The target is a bacterial nucleotidyltransferase.

Target sequence: MQETYYLDKLYPLQDDVLAIVKGLNLNFYLTGGTALGRCYLNHRYSDDLDFFMNDSDNFKAECSTAINALKNRWTCDVAATSETFARIFLRKENLTLKVDFVNDVPRHYGKIQGFPIFHRVDSWRNILSNKLCALSRSEFKMYLSQSRRVHRGNAFKWASPKNQFLMMNYKF

Starting binder: MRELEERLKELEELYEDASYLYKMIENEEDPDSEDDREFKETILEGLAIIKEILKRKIEELEEEIERERRRQ

Folding the sequences together gives this model.
């Protein structure tokens, strides 16, 4: 039942959106839970599309280009916009698809690469880093202060969620 | 209550993501170079610590949700 919803309804809609955005030749890359689940792990279903770029002066122009193209196909509610963020909801029959556009910080880990569903997919390293940054830095510090058995060699991995993945990669 | 349950779902999804990434990286053949092997070990250790943090936070949130239910 849940499998049928994703495979027969939501994922086909995601694919239609991905095809349109691909055709626009933008600098956005696909990231987030859908990139992780559909391209790397196939471990759970994911509802949303997340398109990121990094500290780009072109964000507003590319975001407008993408949204205008999508408005031509589906009812589109623009829920939020700012200098670095846009959220829209696309509606098809009883389906609703959230699409986020983000102008992220300059730092990006790993390589953008192609997959069957989209030609510019984020690295799993960067997806993981972004998900960890969603955790509060105070949550990491609280755990470290409570665990006196935390291994010394990894203690500095708790400094900042935004920097933790860089620290894990420093030795390389 | 709704906010708490949404946060729990978010943490559970992150735990699931970290768990599957751990399995993916663990199951890959060891790299040829010593530097790449150390990188693999560093990531696996980091993921294990992150999973432990998430597991504890999930348990705390489950207790908070149960307490909130009893107040209602």
């Amino acid at each position: 039942m849940q499998e049928t919803y994703y495979l027969d309804k939501l994922y086909p809609l995601q694919d239609d959106v991905l095809a349109i955005v691909k055709g626009l030749n933008l600098n956005f890359y696909l990231t987030g839970g859908t990139a992780l689940g559909r391209c790397y792990l196939n471990h759970r279903y994911s509802d949303d599309l997340d398109f990121f770029m990094n500290d780009s002066d072109n964000f507003k122009a590319e975001c407008s280009t993408a949204i205008n193209a999508l408005k031509n196909r589906w009812t589109c509610d623009v829920a939020a916009t700012s200098e670095t963020f846009a959220r829209i909801f696309l509606r098809k029959e009883n389906l609703t698809l959230k699409v986020d556009f983000v102008n992220d910080v300059p730092r990006h880990y790993g390589k953008i690469q192609g997959f069957p569903i989209f030609h510019r997919v984020d690295s799993w390293r960067n997806i993981l880093s972004n998900k960890l940054c969603a955790l509060s830095r105070s949550e990491f510090k609280m755990y470290l202060s409570q665990s006196r058995r935390v291994h010394r060699g990894n203690a500095f991995k708790w400094a900042s969620p935004k920097n933790q993945f860089l620290m894990m990669n420093y030795k390389f | 209550m709704r906010e708490l349950e949404e946060r729990l779902k978010e943490l559970e999804e992150l735990y699931e993501d970290a768990s599957y990434l751990y399995k993916m990286i663990e199951n890959e053949e060891d790299p040829d170079s010593e530097d790449d092997r150390e990188f693999k070990e560093t990531i696996l250790e980091g993921l294990a610590i992150i999973k432990e943090i998430l597991k504890r936070k999930i348990e705390e949130l489950e207790e908070e949700i149960e307490r909130e239910r009893r107040r209602q």

All structures here are models of the target–binder complex, and all outcomes are predictions drawn from them, not measurements.

## Design 1

The binder takes E16->H, D17->Q and I49->L together, and predicted affinity decreases. In the parent, the starting binder, D17 on helix 1 forms salt bridges with target R44 and K131, hydrogen-bonds to H43 and touches L36. E16 rests against target H43 and R44, and I49 on helix 2 against Y143 and W158. The mutant has no reliable placement. Losing acidic groups beside basic target residues may matter, but the mutations' effects cannot be separated.

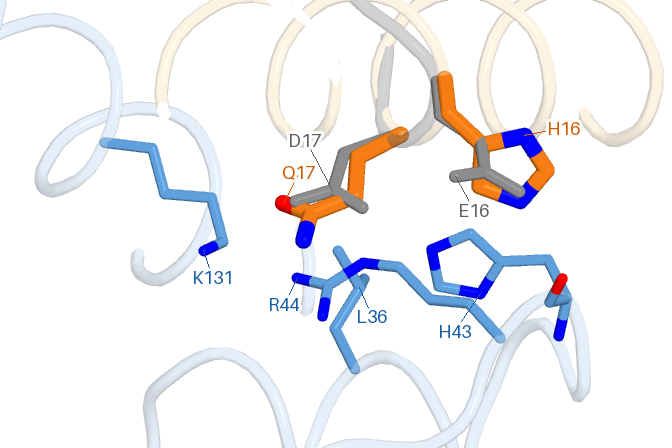
D17->Q and E16->H laid onto the parent's pose near target L36, H43, R44 and K131, with old side chains gray, new ones orange and target residues blue. The close-ups each come from a single predicted structure, whose polar contacts are dashed; the discussion ignores those that don't recur across predictions.

## Design 2

With E52->L on helix 2, the modelled interaction gets weaker. The parent's E52 lies against target Y143 and hydrogen-bonds to it. Leucine cannot make that bond, which may be why the model finds no convincing complex.

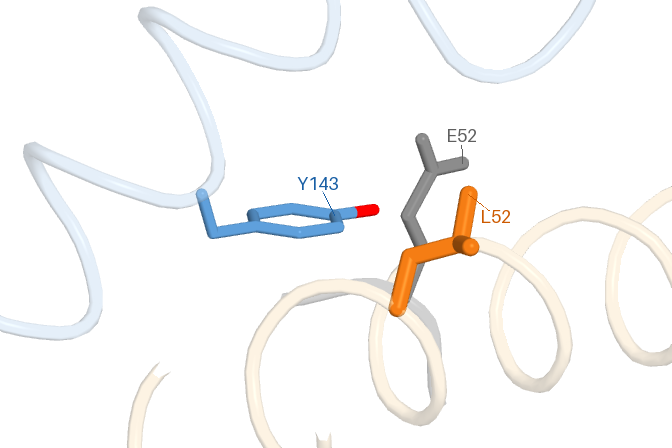
E52->L beside target Y143.

## Design 3

D17->E is predicted to be damaging, and the binder's position becomes uncertain. Glutamate keeps the negative charge but adds a methylene group. This suggests that engaging target H43, R44 and K131 together depends on aspartate's shorter reach as well as its charge.

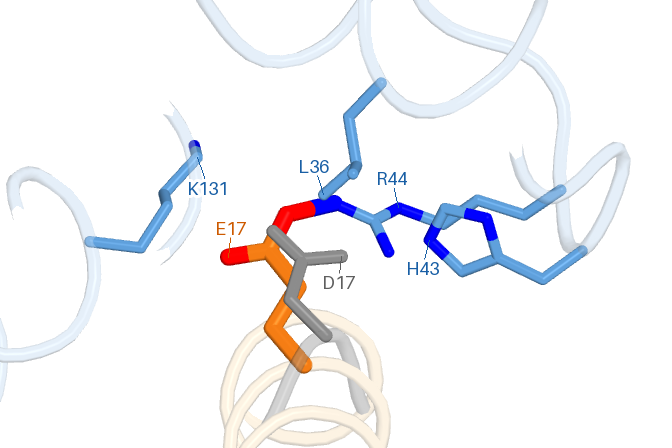
D17->E with target L36, H43, R44 and K131.

## Design 4

E13->L on helix 1 makes binding less likely, by the model. The parent's E13 sits against target R44, while the mutant has no dependable pose. Leucine offers nothing to arginine's positive charge, so lost electrostatic attraction is a plausible cause.

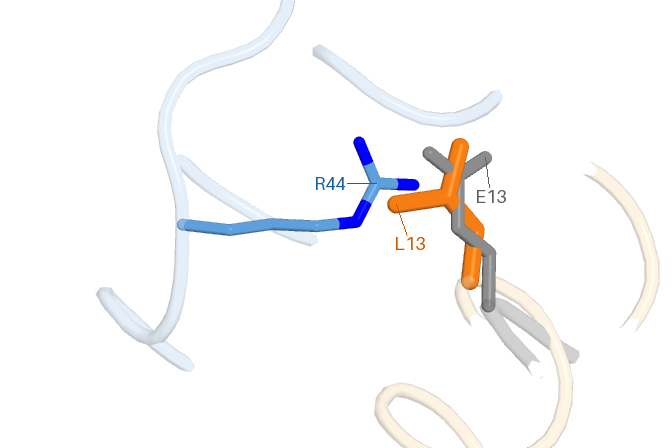
E13->L beside target R44.

## Design 5

R56->Y on helix 2 leaves predicted affinity about the same. Arginine hydrogen-bonds to target Q146 in the parent, but the mutant is placed too uncertainly to show what tyrosine does instead. The parent is kept.

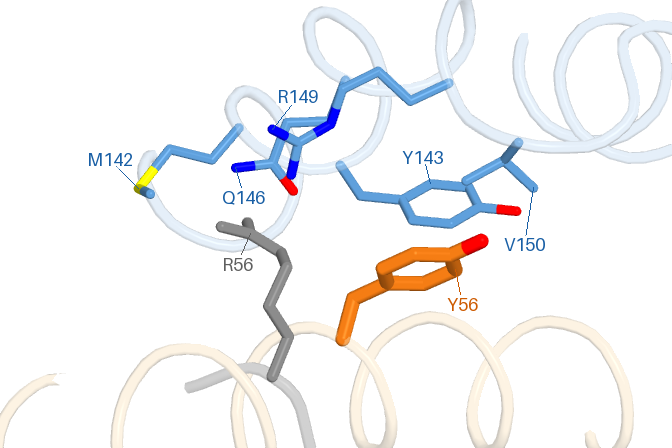
R56->Y near target M142, Y143, Q146, R149 and V150.

## Design 6

After E16->Y, predicted affinity decreases and no clear binding arrangement emerges. A bulky, neutral ring replaces the glutamate that lay against target H43 and R44. As with histidine in design 1, this patch may suit an acid better than a ring.

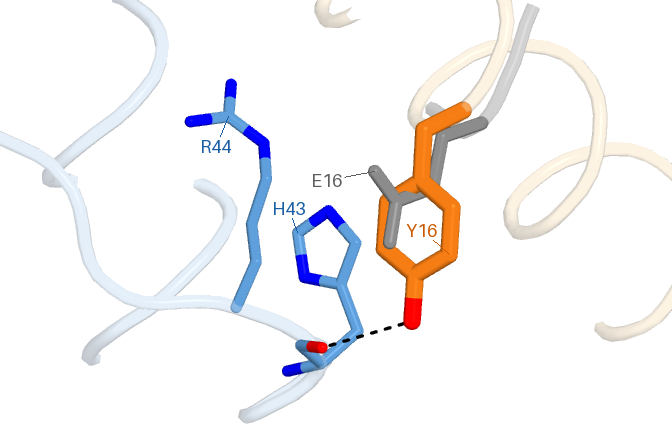
E16->Y beside target H43 and R44.

## Design 7

Combining E16->H, D17->S and E52->K weakens the modelled interaction. Serine cannot replace D17's salt bridges, histidine removes the acid beside target H43 and R44, and lysine reverses the charge beside target Y143. Any of these could contribute, and the model offers no trustworthy pose to inspect.

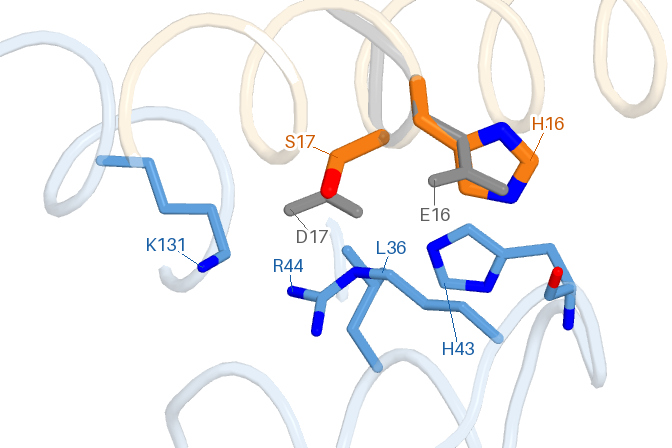
D17->S and E16->H laid onto the parent's pose, with target L36, H43, R44 and K131.

## Design 8

D36->Q on helix 2 is predicted to be damaging. The parent's D36 has no steady contact with the target, and the mutant cannot be positioned with confidence, so contacts do not explain this result.

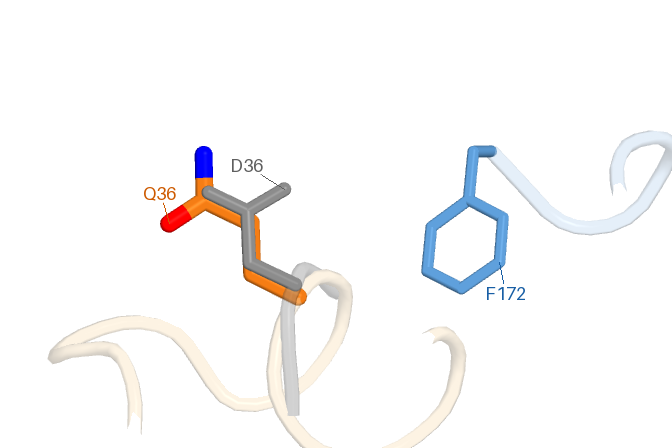
D36->Q laid onto the parent's pose, with target F172.

## Design 9

A binder carrying E13->R, P31->Y and E52->A is less likely to bind, by the model, and its pose is unresolved. Arginine brings a like charge toward target R44, and alanine cannot keep the hydrogen bond to target Y143. P31, in the binder's loop, had no lasting target contact. The first two mutations fit designs 4 and 2, though neither is isolated here.

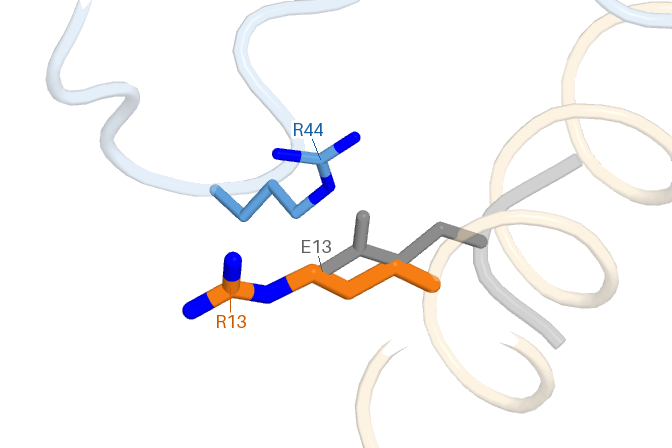
E13->R beside target R44.

## Design 10

With I25->V on helix 1, predicted affinity increases. Valine is one carbon smaller and still contacts target W124, while binder R56 gains contact with target Y143. The smaller side chain may let the helices settle more comfortably, although the contacts give no clear cause. This design becomes the parent.

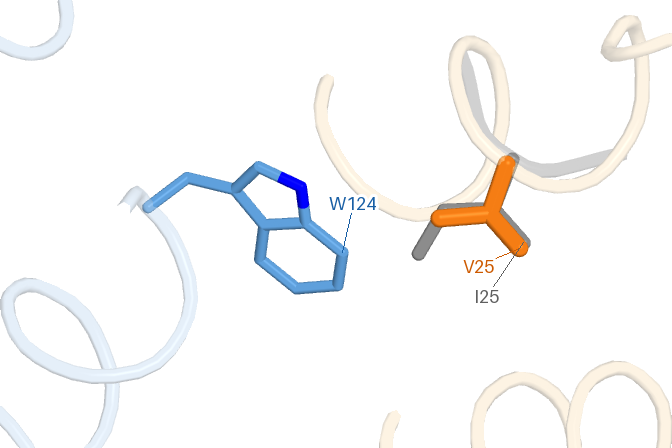
I25->V against target W124.

## Design 11

The modelled interaction gets stronger with R7->F on helix 1. Arginine formed a salt bridge with target E139, whereas phenylalanine lies against L135, E139, F140 and Y143. The binder shifts, bringing its L11 onto target L135 and its L14 onto L132. Binder E16 loses contact with target R44, and binder I53 and R56 leave Y143. Burying a ring on this largely nonpolar surface apparently outweighs those losses and the salt bridge. F7 is carried forward.

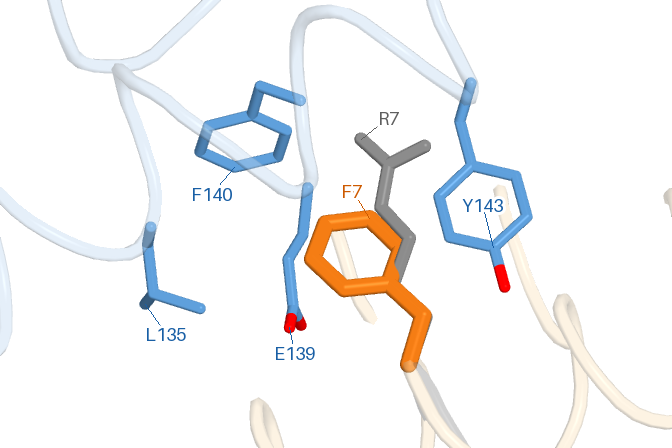
R7->F with target L135, E139, F140 and Y143, the old binder laid onto the new pose.

## Design 12

I43->E on helix 2 brings a large increase in predicted affinity. Isoleucine touched only target W124. Glutamate keeps that contact and adds a salt bridge to R125 and a hydrogen bond to W158, as the pose shifts and binder F39 leaves target R125. The likely advantage is that glutamate's methylene groups can rest on tryptophan while its charged tip reaches polar partners. This is the new parent.

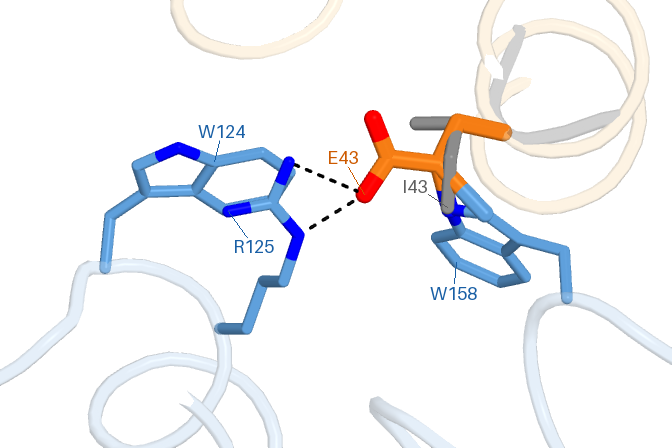
I43->E with target W124, R125 and W158, the old binder laid onto the new pose.

## Design 13

G46->A on helix 2 is predicted to be tolerated, with no real gain. The pose moves, but neither residue holds a contact with the target. Alanine generally favors a helix more than glycine does, yet no benefit shows here, and G46 stays.

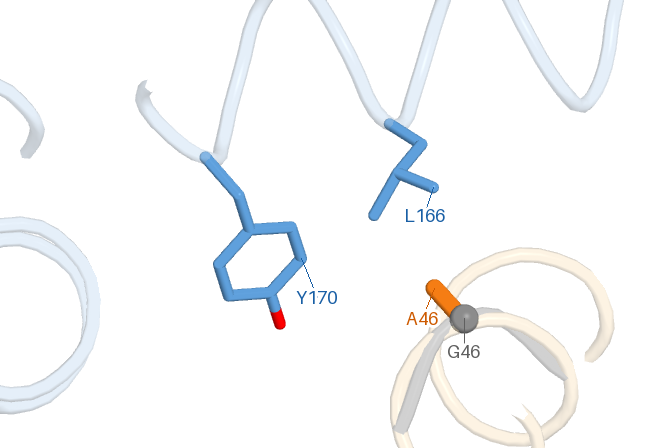
G46->A with target L166 and Y170, the old binder laid onto the new pose.

## Design 14

Together, L11->T, D36->E and I49->S are predicted to be advantageous. Threonine keeps leucine's contact with target L135, and binder position 36 still has no steady partner. I49, which by now lies against target R149, gives way to a serine that only grazes N163. As the binder shifts, its E10 gains a hydrogen bond to target S138 and its L54 meets W158. Smaller side chains may permit this repositioning, but no single mutation can take the credit. All three are kept.

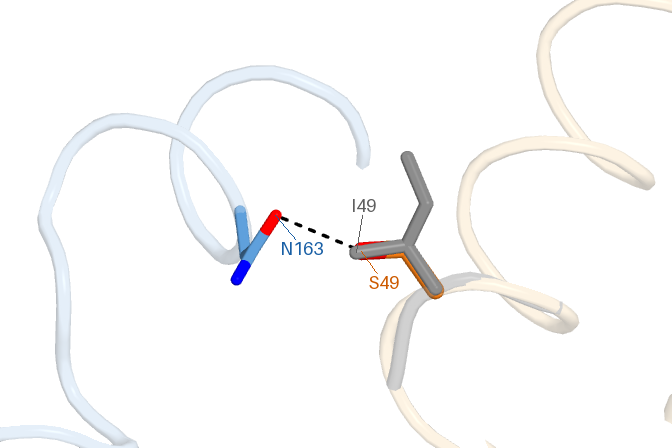
I49->S near target N163, the old binder laid onto the new pose.

## Design 15

Predicted affinity is essentially unchanged by E64->K on helix 2. Glutamate's salt bridge with target R148 is exchanged for a hydrogen bond from lysine to Q146. One polar contact may compensate for the other, and the parent stands.

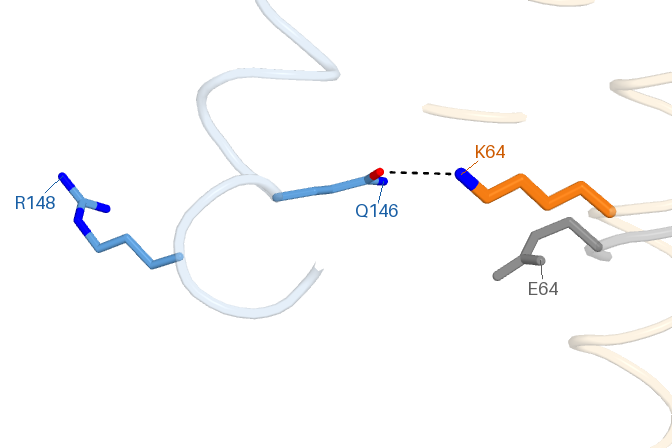
E64->K with target Q146 and R148.

## Design 16

E68->P makes little difference to the modelled interaction. Neither residue engages the target steadily, although binder E3 gains a hydrogen bond to target Q146. Proline usually disrupts helices, but so near the end of helix 2 it probably disturbs little. The mutation is not kept.

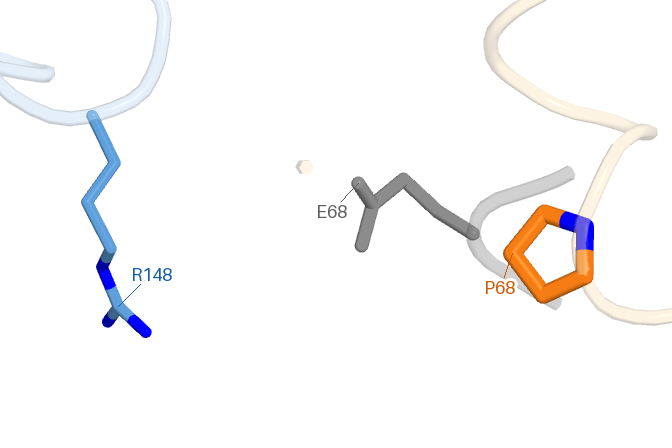
E68->P near target R148.

## What the target wants

Design 14 is the best overall, with a confidently modelled interface and much higher predicted affinity than the start. It carries R7->F, L11->T, I25->V, D36->E, I43->E and I49->S.

Final binder: MRELEEFLKETEELYEDASYLYKMVENEEDPDSEDEREFKETELEGLASIKEILKRKIEELEEEIERERRRQ

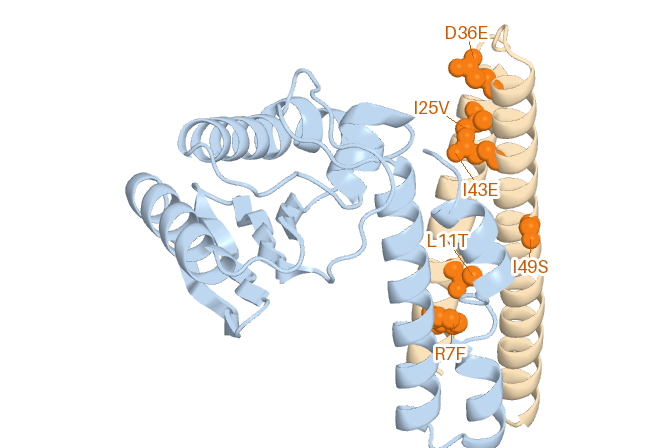
The final complex, with the target pale blue, the binder pale orange and side chains that differ from the start as orange spheres.

The predictions favor acidic binder residues facing the target's basic ones. D17 bridges to target R44 and K131, E13 to R44, and E43 to R125 while also resting on W124. Position 43 brings the largest predicted gain.

Between these charges, the model favors nonpolar packing. An aromatic ring at binder position 7 covers target L135, S138, E139 and M142 in the final pose, and valine is preferred to isoleucine at position 25, against W124. Binder L14, Y20, L21, M24, L47 and I50 line the target surface formed by L36, L41, W124, L128, L132 and L135, while binder I53 and L54 meet W158. These residues were never varied, so their importance is inferred from contacts alone.

The predictions argue against lengthening D17 and against the substitutions tried at E13, E16, D17 and E52, although these were tested only on the starting binder, and E16 and E52 make no steady contact in the final pose. Binder positions 46, 64 and 68 accept the mutations tried, without predicted benefit.